# A minibinder against THEM6

The target is protein THEM6 from Cyclostomata.

Target sequence: AFAGIVLLSDIDHMGHMNNARYLRECDFARTALCITHGIIKAMRELRGGMVLGASTIRYRRSLRFLQRFVIRSRILCWDEKAFYVEQRVIMQSDGFVAAIALVRLNVTGTSPEHILRLLCRRAVQGPDPPPEVLSWLEYNRQSSEMLRNSS

Starting binder sequence: SFFFFFFFDDDDDDDDEEVEEIIKEMRKEAKEFEKEIKKLEDDDDDDEDKHIREILEEMLEILKYFIKHPGGSYMLDFILEVAIRFRNQLLN

This is the structural model for those sequences.
Amino acid sequence: AFAGIVLLSDIDHMGHMNNARYLRECDFARTALCITHGIIKAMRELRGGMVLGASTIRYRRSLRFLQRFVIRSRILCWDEKAFYVEQRVIMQSDGFVAAIALVRLNVTGTSPEHILRLLCRRAVQGPDPPPEVLSWLEYNRQSSEMLRNSS
Amino acid sequence: SFFFFFFFDDDDDDDDEEVEEIIKEMRKEAKEFEKEIKKLEDDDDDDEDKHIREILEEMLEILKYFIKHPGGSYMLDFILEVAIRFRNQLLN
Repeated sequence: AFAGIVLLSDIDHMGHMNNARYLRECDFARTALCITHGIIKAMRELRGGMVLGASTIRYRRSLRFLQRFVIRSRILCWDEKAFYVEQRVIMQSDGFVAAIALVRLNVTGTSPEHILRLLCRRAVQGPDPPPEVLSWLEYNRQSSEMLRNSS
Repeated sequence: SFFFFFFFDDDDDDDDEEVEEIIKEMRKEAKEFEKEIKKLEDDDDDDEDKHIREILEEMLEILKYFIKHPGGSYMLDFILEVAIRFRNQLLN
């Protein structure tokens, strides 16, 4: 978990945490996840990198000045090119999930499978994506196909 | 070392004084990491302490890299904030 607090610089004109700040906090939490799980070290050894390829976020409750939250991040699944990460912005006061994000982390120079083999010292089979992730993957596939075809 | 950070904006127009001030804070934070790592070396009796020490060492290497090879102020601020919050979470 990666803790945070809504600061004055985070506030929009309505007195709530601005939407871009949710994404920045997710960036911090995701970097911490990758360090903690040894992914950054593995990427250095494999001479690889990661870039954010896509994200989607749903906002469910506004966070206000000085409210505390944690971000729980987890790798849901991967394919040949990317890790798919879920990030939940959870209010500390009552445990409500104020926002939820899905993030596609594109791996360059190596693959998620190679990274995970190095970390786990064995072949790793990924879990089946949950239905909501499958829907997002299909959206991403169709969007990419449309742009490639320039229809 | 090859690694890549997401969502950084390297602004070439950054004030040299601003970048140097951030680097000064990064050096302070690196010294704090070194202190915590040393404590864990002295008490490294179990696997959990060894794991925590290895994580702190990885973050310290990242700090040292950006101190030597600074990018723009945004990336430096990002790395510094990750380091500060990371150490606070691991130790508190």

All structures and effects on binding described here come from computation, and none has been measured in an experiment.

## Mutant 1: E58M

Introduced into the starting binder, E58M produces a predicted loss in binding. E58, in the binder's second helix, lies against target I35 and K41 and forms a salt bridge with target R44. Methionine keeps the packing but has no charge to offer the arginine, which probably contributes to the loss. The starting binder remains the working design.

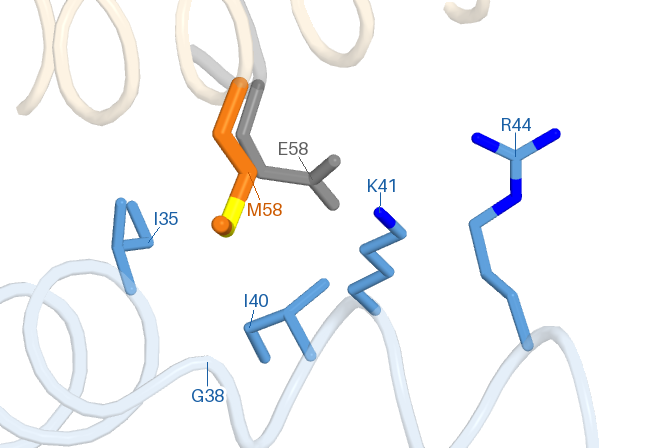
E58M beside target I35, K41 and R44, with the old side chain in gray, the new one in orange and target residues in blue. In every panel, a dashed line is a polar contact in that particular model; the text counts only contacts that most of the models share.

## Mutant 2: F6P

Predicted affinity after F6P is unchanged. In the binder's N-terminal loop, F6 only grazes target T31, and proline makes similarly faint contact with target L52. The ring seems to have little to lose here. The mutation is not kept.

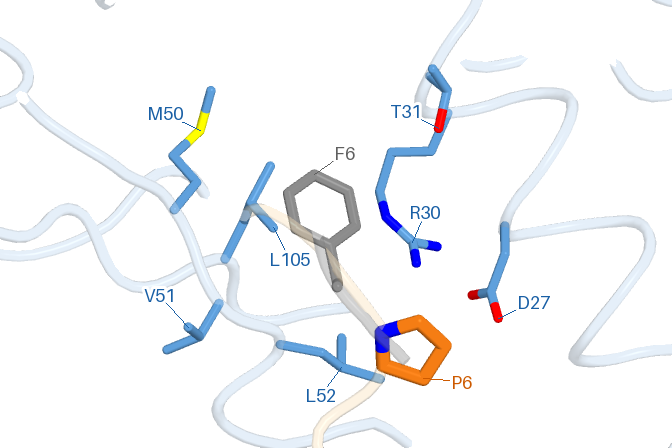
F6P near target T31, V51 and L52.

## Mutant 3: F2T

The F2T variant is expected to bind about as tightly as the working design. Binder F2 brushes target R44 from the same loop, while the smaller, polar threonine finds no lasting partner. Elsewhere, modest gains in packing accompany the loss of the salt bridge from binder E81 to target R21. F2 stays.

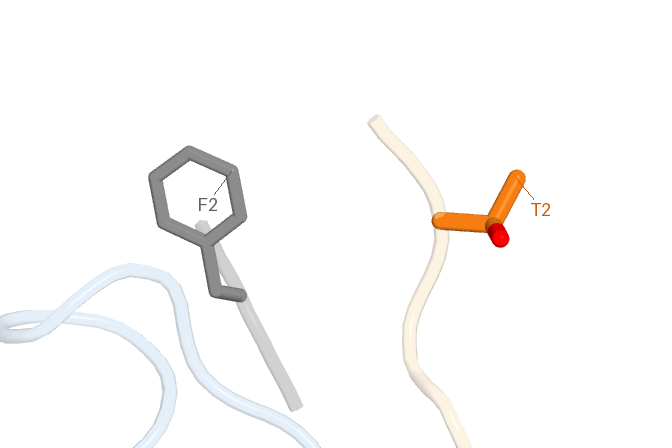
F2T, with the old binder overlaid on the new pose and no target residue near enough to show.

## Mutant 4: F7N

F7N leaves modelled binding as it is. Neither side chain at this loop position stays in touch with the target, which may be why an aromatic ring and an amide are interchangeable. Binder F5 picks up packing against target M50 and L105 without net benefit, and the working design stands.

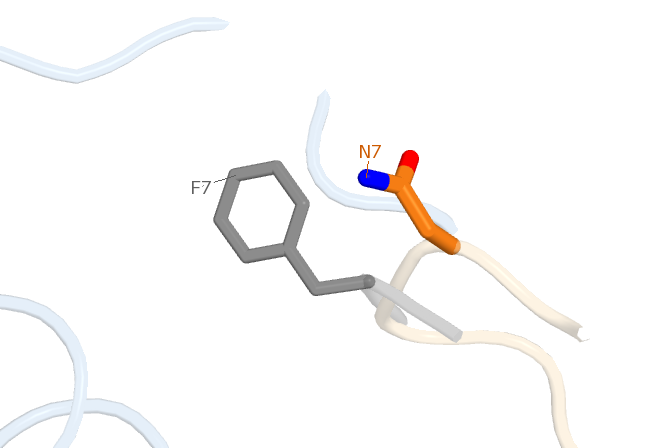
F7N, with the old binder superposed on the new pose and no target residue in range.

## Mutant 5: F4I

Introducing F4I produces no net change in predicted binding. Binder F4 rests on target V51, whereas I4 forms a backbone-to-backbone hydrogen bond with target M50, a bond that needs no particular side chain. Binder Y74 lets go of target R24 as binder E81 pairs with it, so gains and losses may cancel. The mutation is set aside.

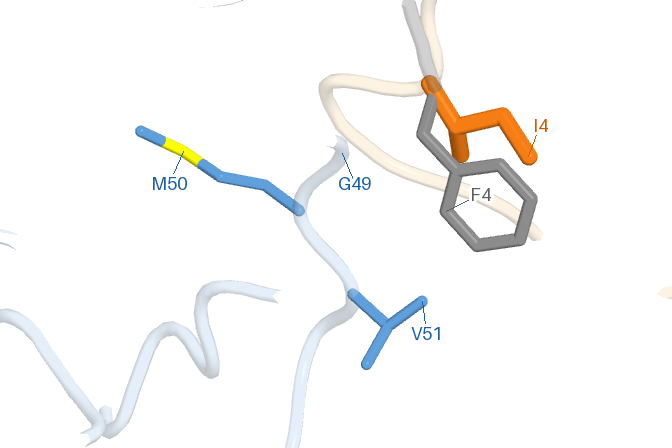
F4I beside target G49, M50 and V51.

## Mutant 6: F3Q, F5H, E58N

Computed affinity after F3Q, F5H and E58N is unchanged. In the binder's loop, Q3, like F3, only skims the region around target G48, and H5 rests on target V51 where F5 lay on T31. N58 loses target K41 and the R44 salt bridge, but keeps I35 and hydrogen-bonds to the T36 backbone.

The pose also shifts, bringing binder M59 onto target I35 and binder Y65 onto target R44. These contacts may make up for the missing charge pair. None of the mutations is kept.

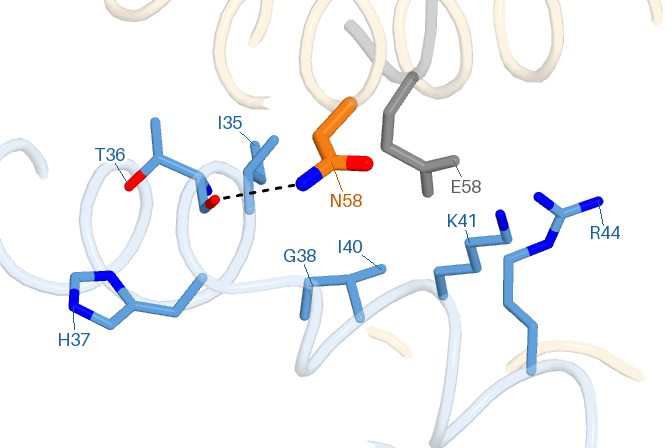
E58N among target I35, T36, K41 and R44.

## Mutant 7: F86L

The F86L variant is predicted to bind more tightly than the working design. F86, in the binder's third helix, packs against target A32 and I35, and leucine keeps only I35. Farther away, binder F5 settles against target I40 and M50 and forms a backbone hydrogen bond with M50, while binder E81 loses its salt bridge to target R21.

The smaller hydrophobic side chain may let the binder seat differently, though the local contacts alone do not explain the gain. F86L joins the working design.

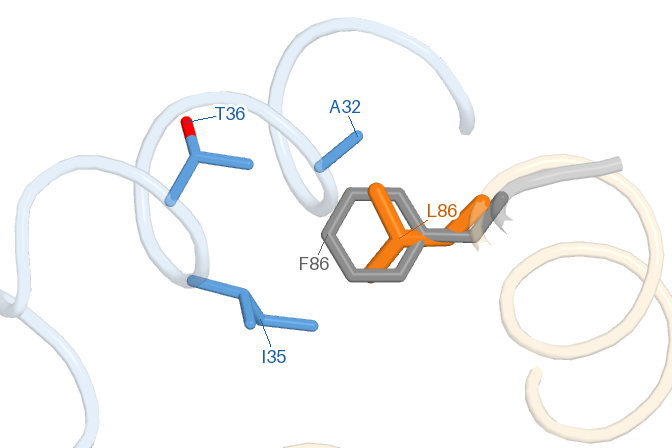
F86L beside target A32, I35 and T36.

## Mutant 8: F2V, F3M, F7Y

Together, F2V, F3M and F7Y leave expected binding where it was. Binder F2 now lies on target I40 and R44, and valine gives up both. M3 packs against target G48, where F3 only grazed M50, and Y7 drops F7's faint contact with target V51 and L52. The loop appears able to trade contacts at little cost. The working design is unaltered.

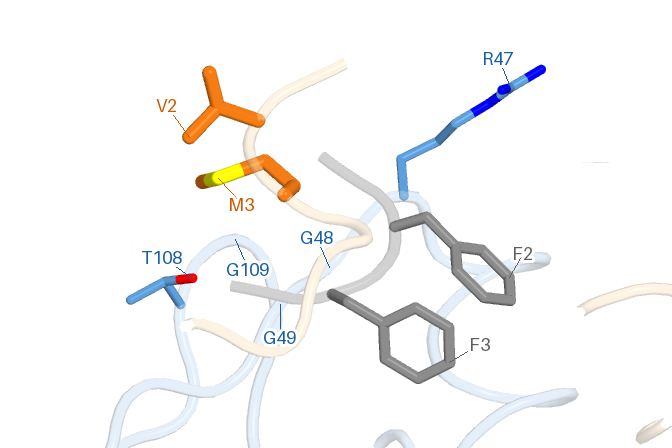
F3M and F2V, with the old binder overlaid on the new pose, near target R47, G48 and G49.

## Mutant 9: F4D, F7Y, E58A

Introduced into the working design, F4D, F7Y and E58A produce a predicted loss in binding. Binder F4 packs against target G49 and M50, but the charged D4 hardly reaches M50, and Y7 has no stable contact. A58 only brushes target I35, giving up the R44 salt bridge and both the packing and backbone hydrogen bond with target K41.

Binder E61 takes over the pairing with R44, evidently without restoring binding. E58A is a plausible cause given mutant 1, but F4D may share the cost. All are discarded.

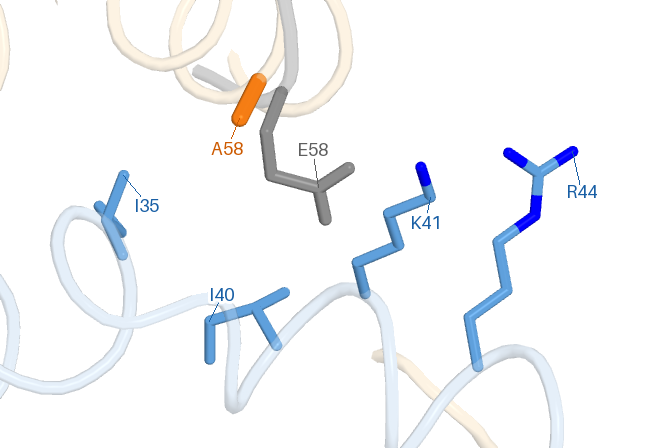
E58A facing target I35, I40, K41 and R44.

## Mutant 10: F4I

Predicted affinity after F4I, now alongside L86, is unchanged. Isoleucine loses the ring's packing against target G49 and M50 and finds no replacement, suggesting that this contact adds little. F4 is retained.

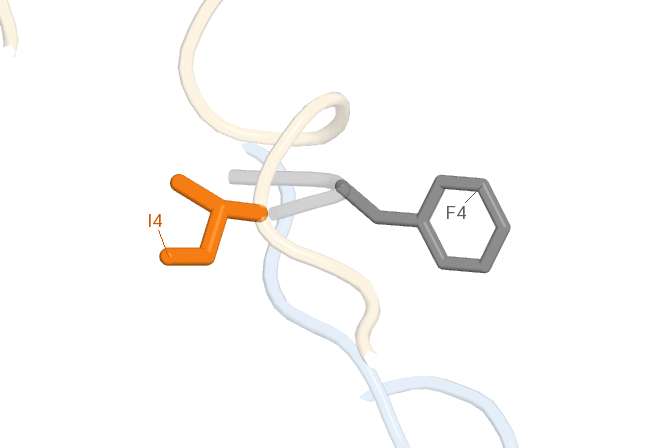
F4I, with the old binder superposed on the new pose and no target residue close enough to appear.

## Mutant 11: F5Y, E58G, R85K

The variant with F5Y, E58G and R85K is expected to bind far less tightly than the working design. Binder F5 lies on target T31, I40 and M50, but Y5 moves to target G49 and V51 and loses the backbone bond to M50. G58 gives up all of glutamate's contacts, and glycine tends to destabilize a helix. Binder E61 again pairs with target R44.

In the binder's third helix, K85 preserves R85's packing on target F2 and F28 and its salt bridge to target E25. The contacts therefore point more toward positions 5 and 58, although no mutation is isolated. The set is rejected.

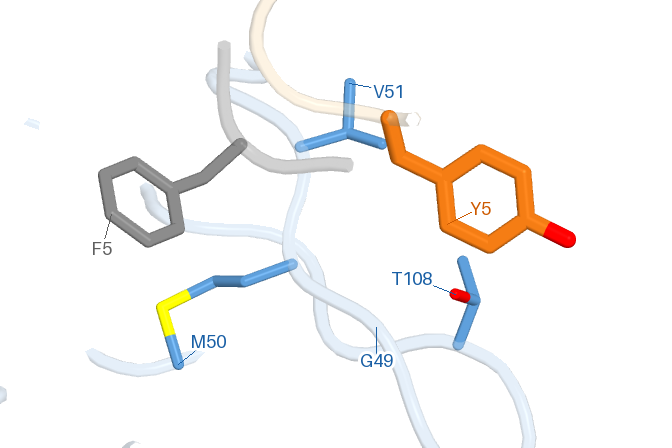
F5Y near target G49, M50 and V51, with the old binder overlaid on the new pose.

## Mutant 12: F4M, F8K, Y74F

F4M, F8K and Y74F together leave modelled binding as it is. Binder M4 only grazes target M50, where F4 packed, and position 8 makes no lasting contact before or after. In the binder's third helix, Y74 rests on target R24, while F74, lacking the hydroxyl, loses touch. That contact seems dispensable in this combination. Nothing is carried forward.

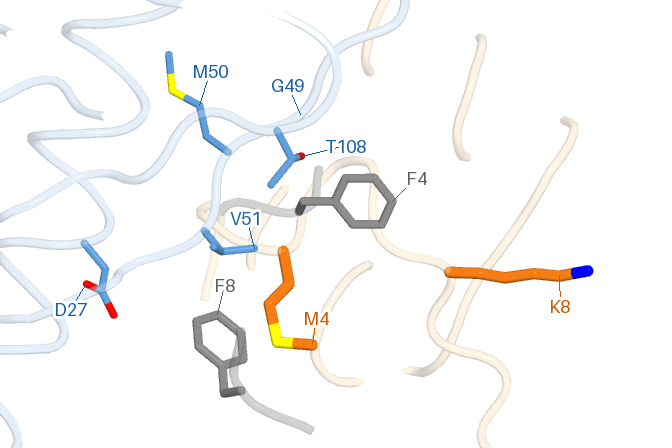
F4M and F8K, with target D27, G49, M50 and V51.

## Mutant 13: F4N

Introducing F4N produces no net change in computed binding. Asparagine exchanges the ring's packing on target G49 and M50 for light contact with M50 and V51. Since even a small polar residue is tolerated, binder position 4 does not appear to anchor this design. The working design stands.

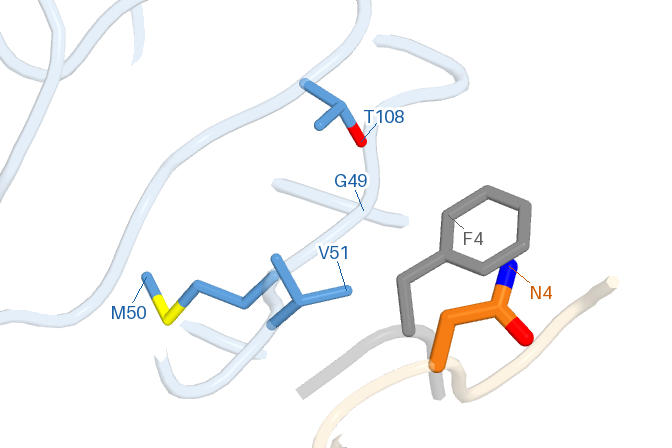
F4N beside target G49, M50 and V51.

## Mutant 14: R85A

Predicted affinity after R85A is greatly reduced. Binder R85 packs against target F2 and F28 and forms a salt bridge with target E25, despite the like-charged target R21 nearby. Alanine loses these interactions and touches only target I5, while binder F5 leaves target I40.

This single mutation shows how much the prediction depends on R85. The site probably suits a long side chain that can lie along aromatic rings and end in a positive charge. R85 stays.

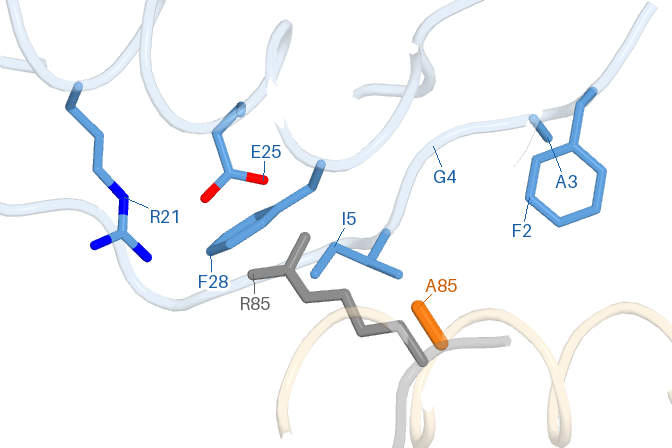
R85A among target F2, I5, R21, E25 and F28.

## Mutant 15: F6P

On the L86 background, the F6P variant is expected to bind about as tightly as the working design. Binder F6 now packs on target T31, whereas proline just skims target L52. Binder F5 loses some contacts, and binder R85 trades packing on target F28 for a hydrogen bond to the target A3 backbone. The loop again seems adaptable, and the mutation is not kept.

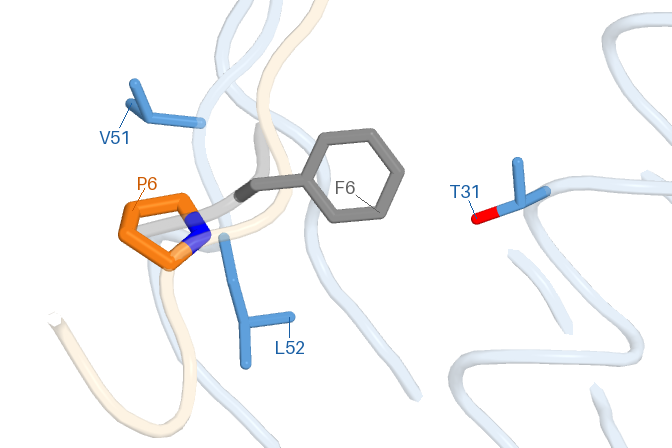
F6P beside target T31, V51 and L52.

## Mutant 16: K28E, D44G, L86F

The combination of K28E, D44G and L86F weakens predicted binding. Binder positions 28, in the first helix, and 44, in a loop, have no stable target contact before or after. F86 adds target A32 to leucine's contact with I35, and binder E81 regains its salt bridge to target R21.

These extra contacts do not explain a loss. Undoing F86L is the likeliest cause in view of mutant 7, but the other mutations could act indirectly. All are dropped.

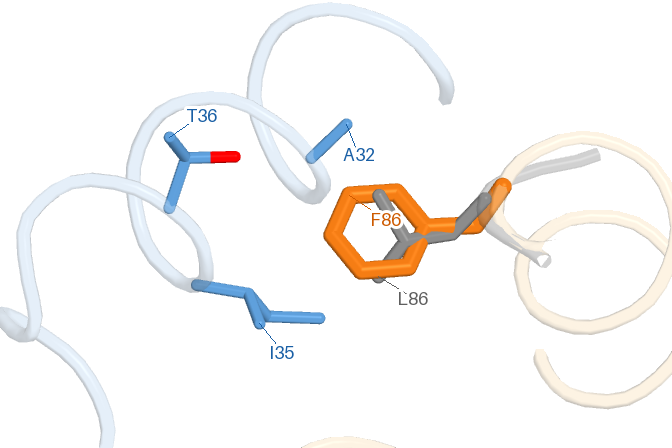
L86F beside target A32, I35 and T36.

## Mutant 17: F7Y, F8A, A83M

Introduced into the working design, F7Y, F8A and A83M produce a predicted gain in binding. Binder Y7 gives up faint contact with target V51 and L52, and A8, like F8, has no regular partner. In the binder's third helix, A83 makes no lasting contact, but the longer M83 reaches target I35.

Binder F4 also gains target T31 and binder E81 pairs with target R21, while binder F5 and R85 lose some packing. Added hydrophobic cover for I35 is a reasonable explanation, though A83M is not tested alone. All three mutations enter the working design.

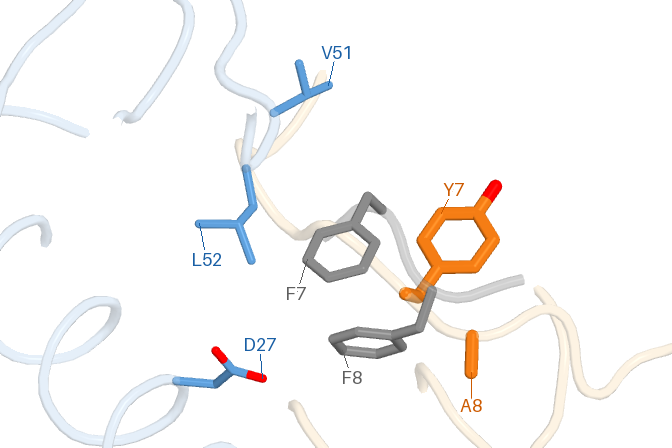
F7Y and F8A, with target D27, V51 and L52.

## Mutant 18: L86F

Computed affinity after L86F is unchanged. Binder L86 now packs against target F2, A32, I35 and T36, and phenylalanine keeps all but I35. With binder M83 available to cover I35, the choice at position 86 may matter less, so leucine's earlier advantage appears to depend on context. L86 is retained.

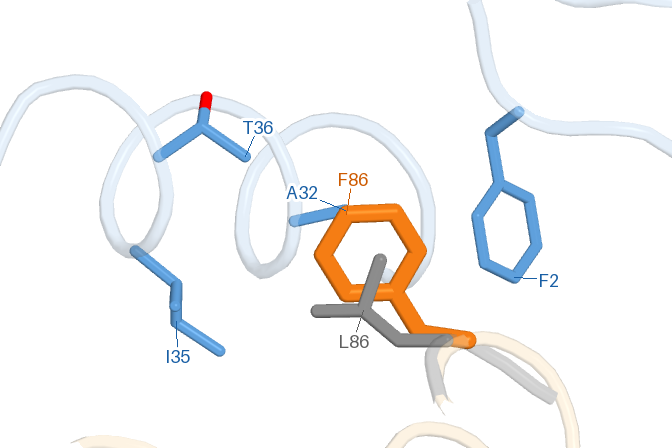
L86F among target F2, A32, I35 and T36.

## The final design

The best design is mutant 17, which carries F7Y, F8A, A83M and F86L. It is predicted to bind far better than the starting binder, and its interface is modelled with confidence.

Final binder sequence: SFFFFFYADDDDDDDDEEVEEIIKEMRKEAKEFEKEIKKLEDDDDDDEDKHIREILEEMLEILKYFIKHPGGSYMLDFILEVMIRLRNQLLN

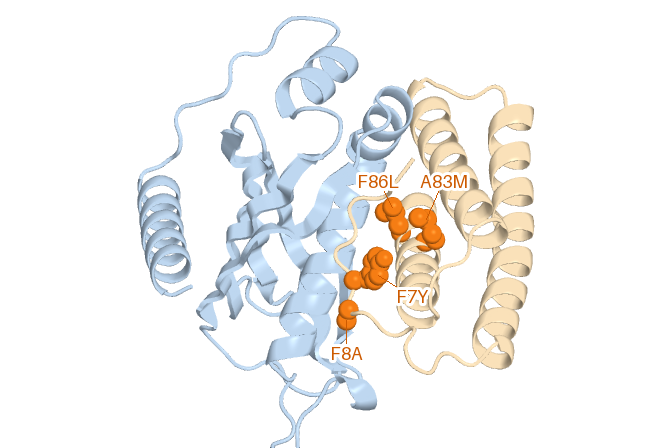
The final complex, with the target in pale blue, the binder in pale orange and side chains that differ from the start as orange spheres.

## What this target wants from a binder

The predictions favor hydrophobic cover along the target helix bearing F28, T31, A32, I35 and T36. Binder F78 and V82 lie on F28 and T31, I55 on T36, and M59, I62, M83 and L86 surround I35. Of these binder positions, only 83 and 86 are varied. Methionine at 83 belongs to the best combination, and leucine at 86 matches or beats phenylalanine.

They also favor long, charged side chains that both pack and pair: binder R85 against target F2 and E25, and binder E58 against target K41 and R44. Binder E81, paired with target R21, and Q89, bonded to the target A1 and A3 backbone, add polar contacts but are untested.

The binder's N-terminal loop accepts many substitutions in these models. Its F4 ends up nestled among target T31, C34, I40, M50 and L105, but replacing it alone is neutral in earlier designs.

The clearest change to avoid is shortening R85 to alanine. Removing the charge at 58 is also disfavored, being tolerated only in a combination that shifts the pose.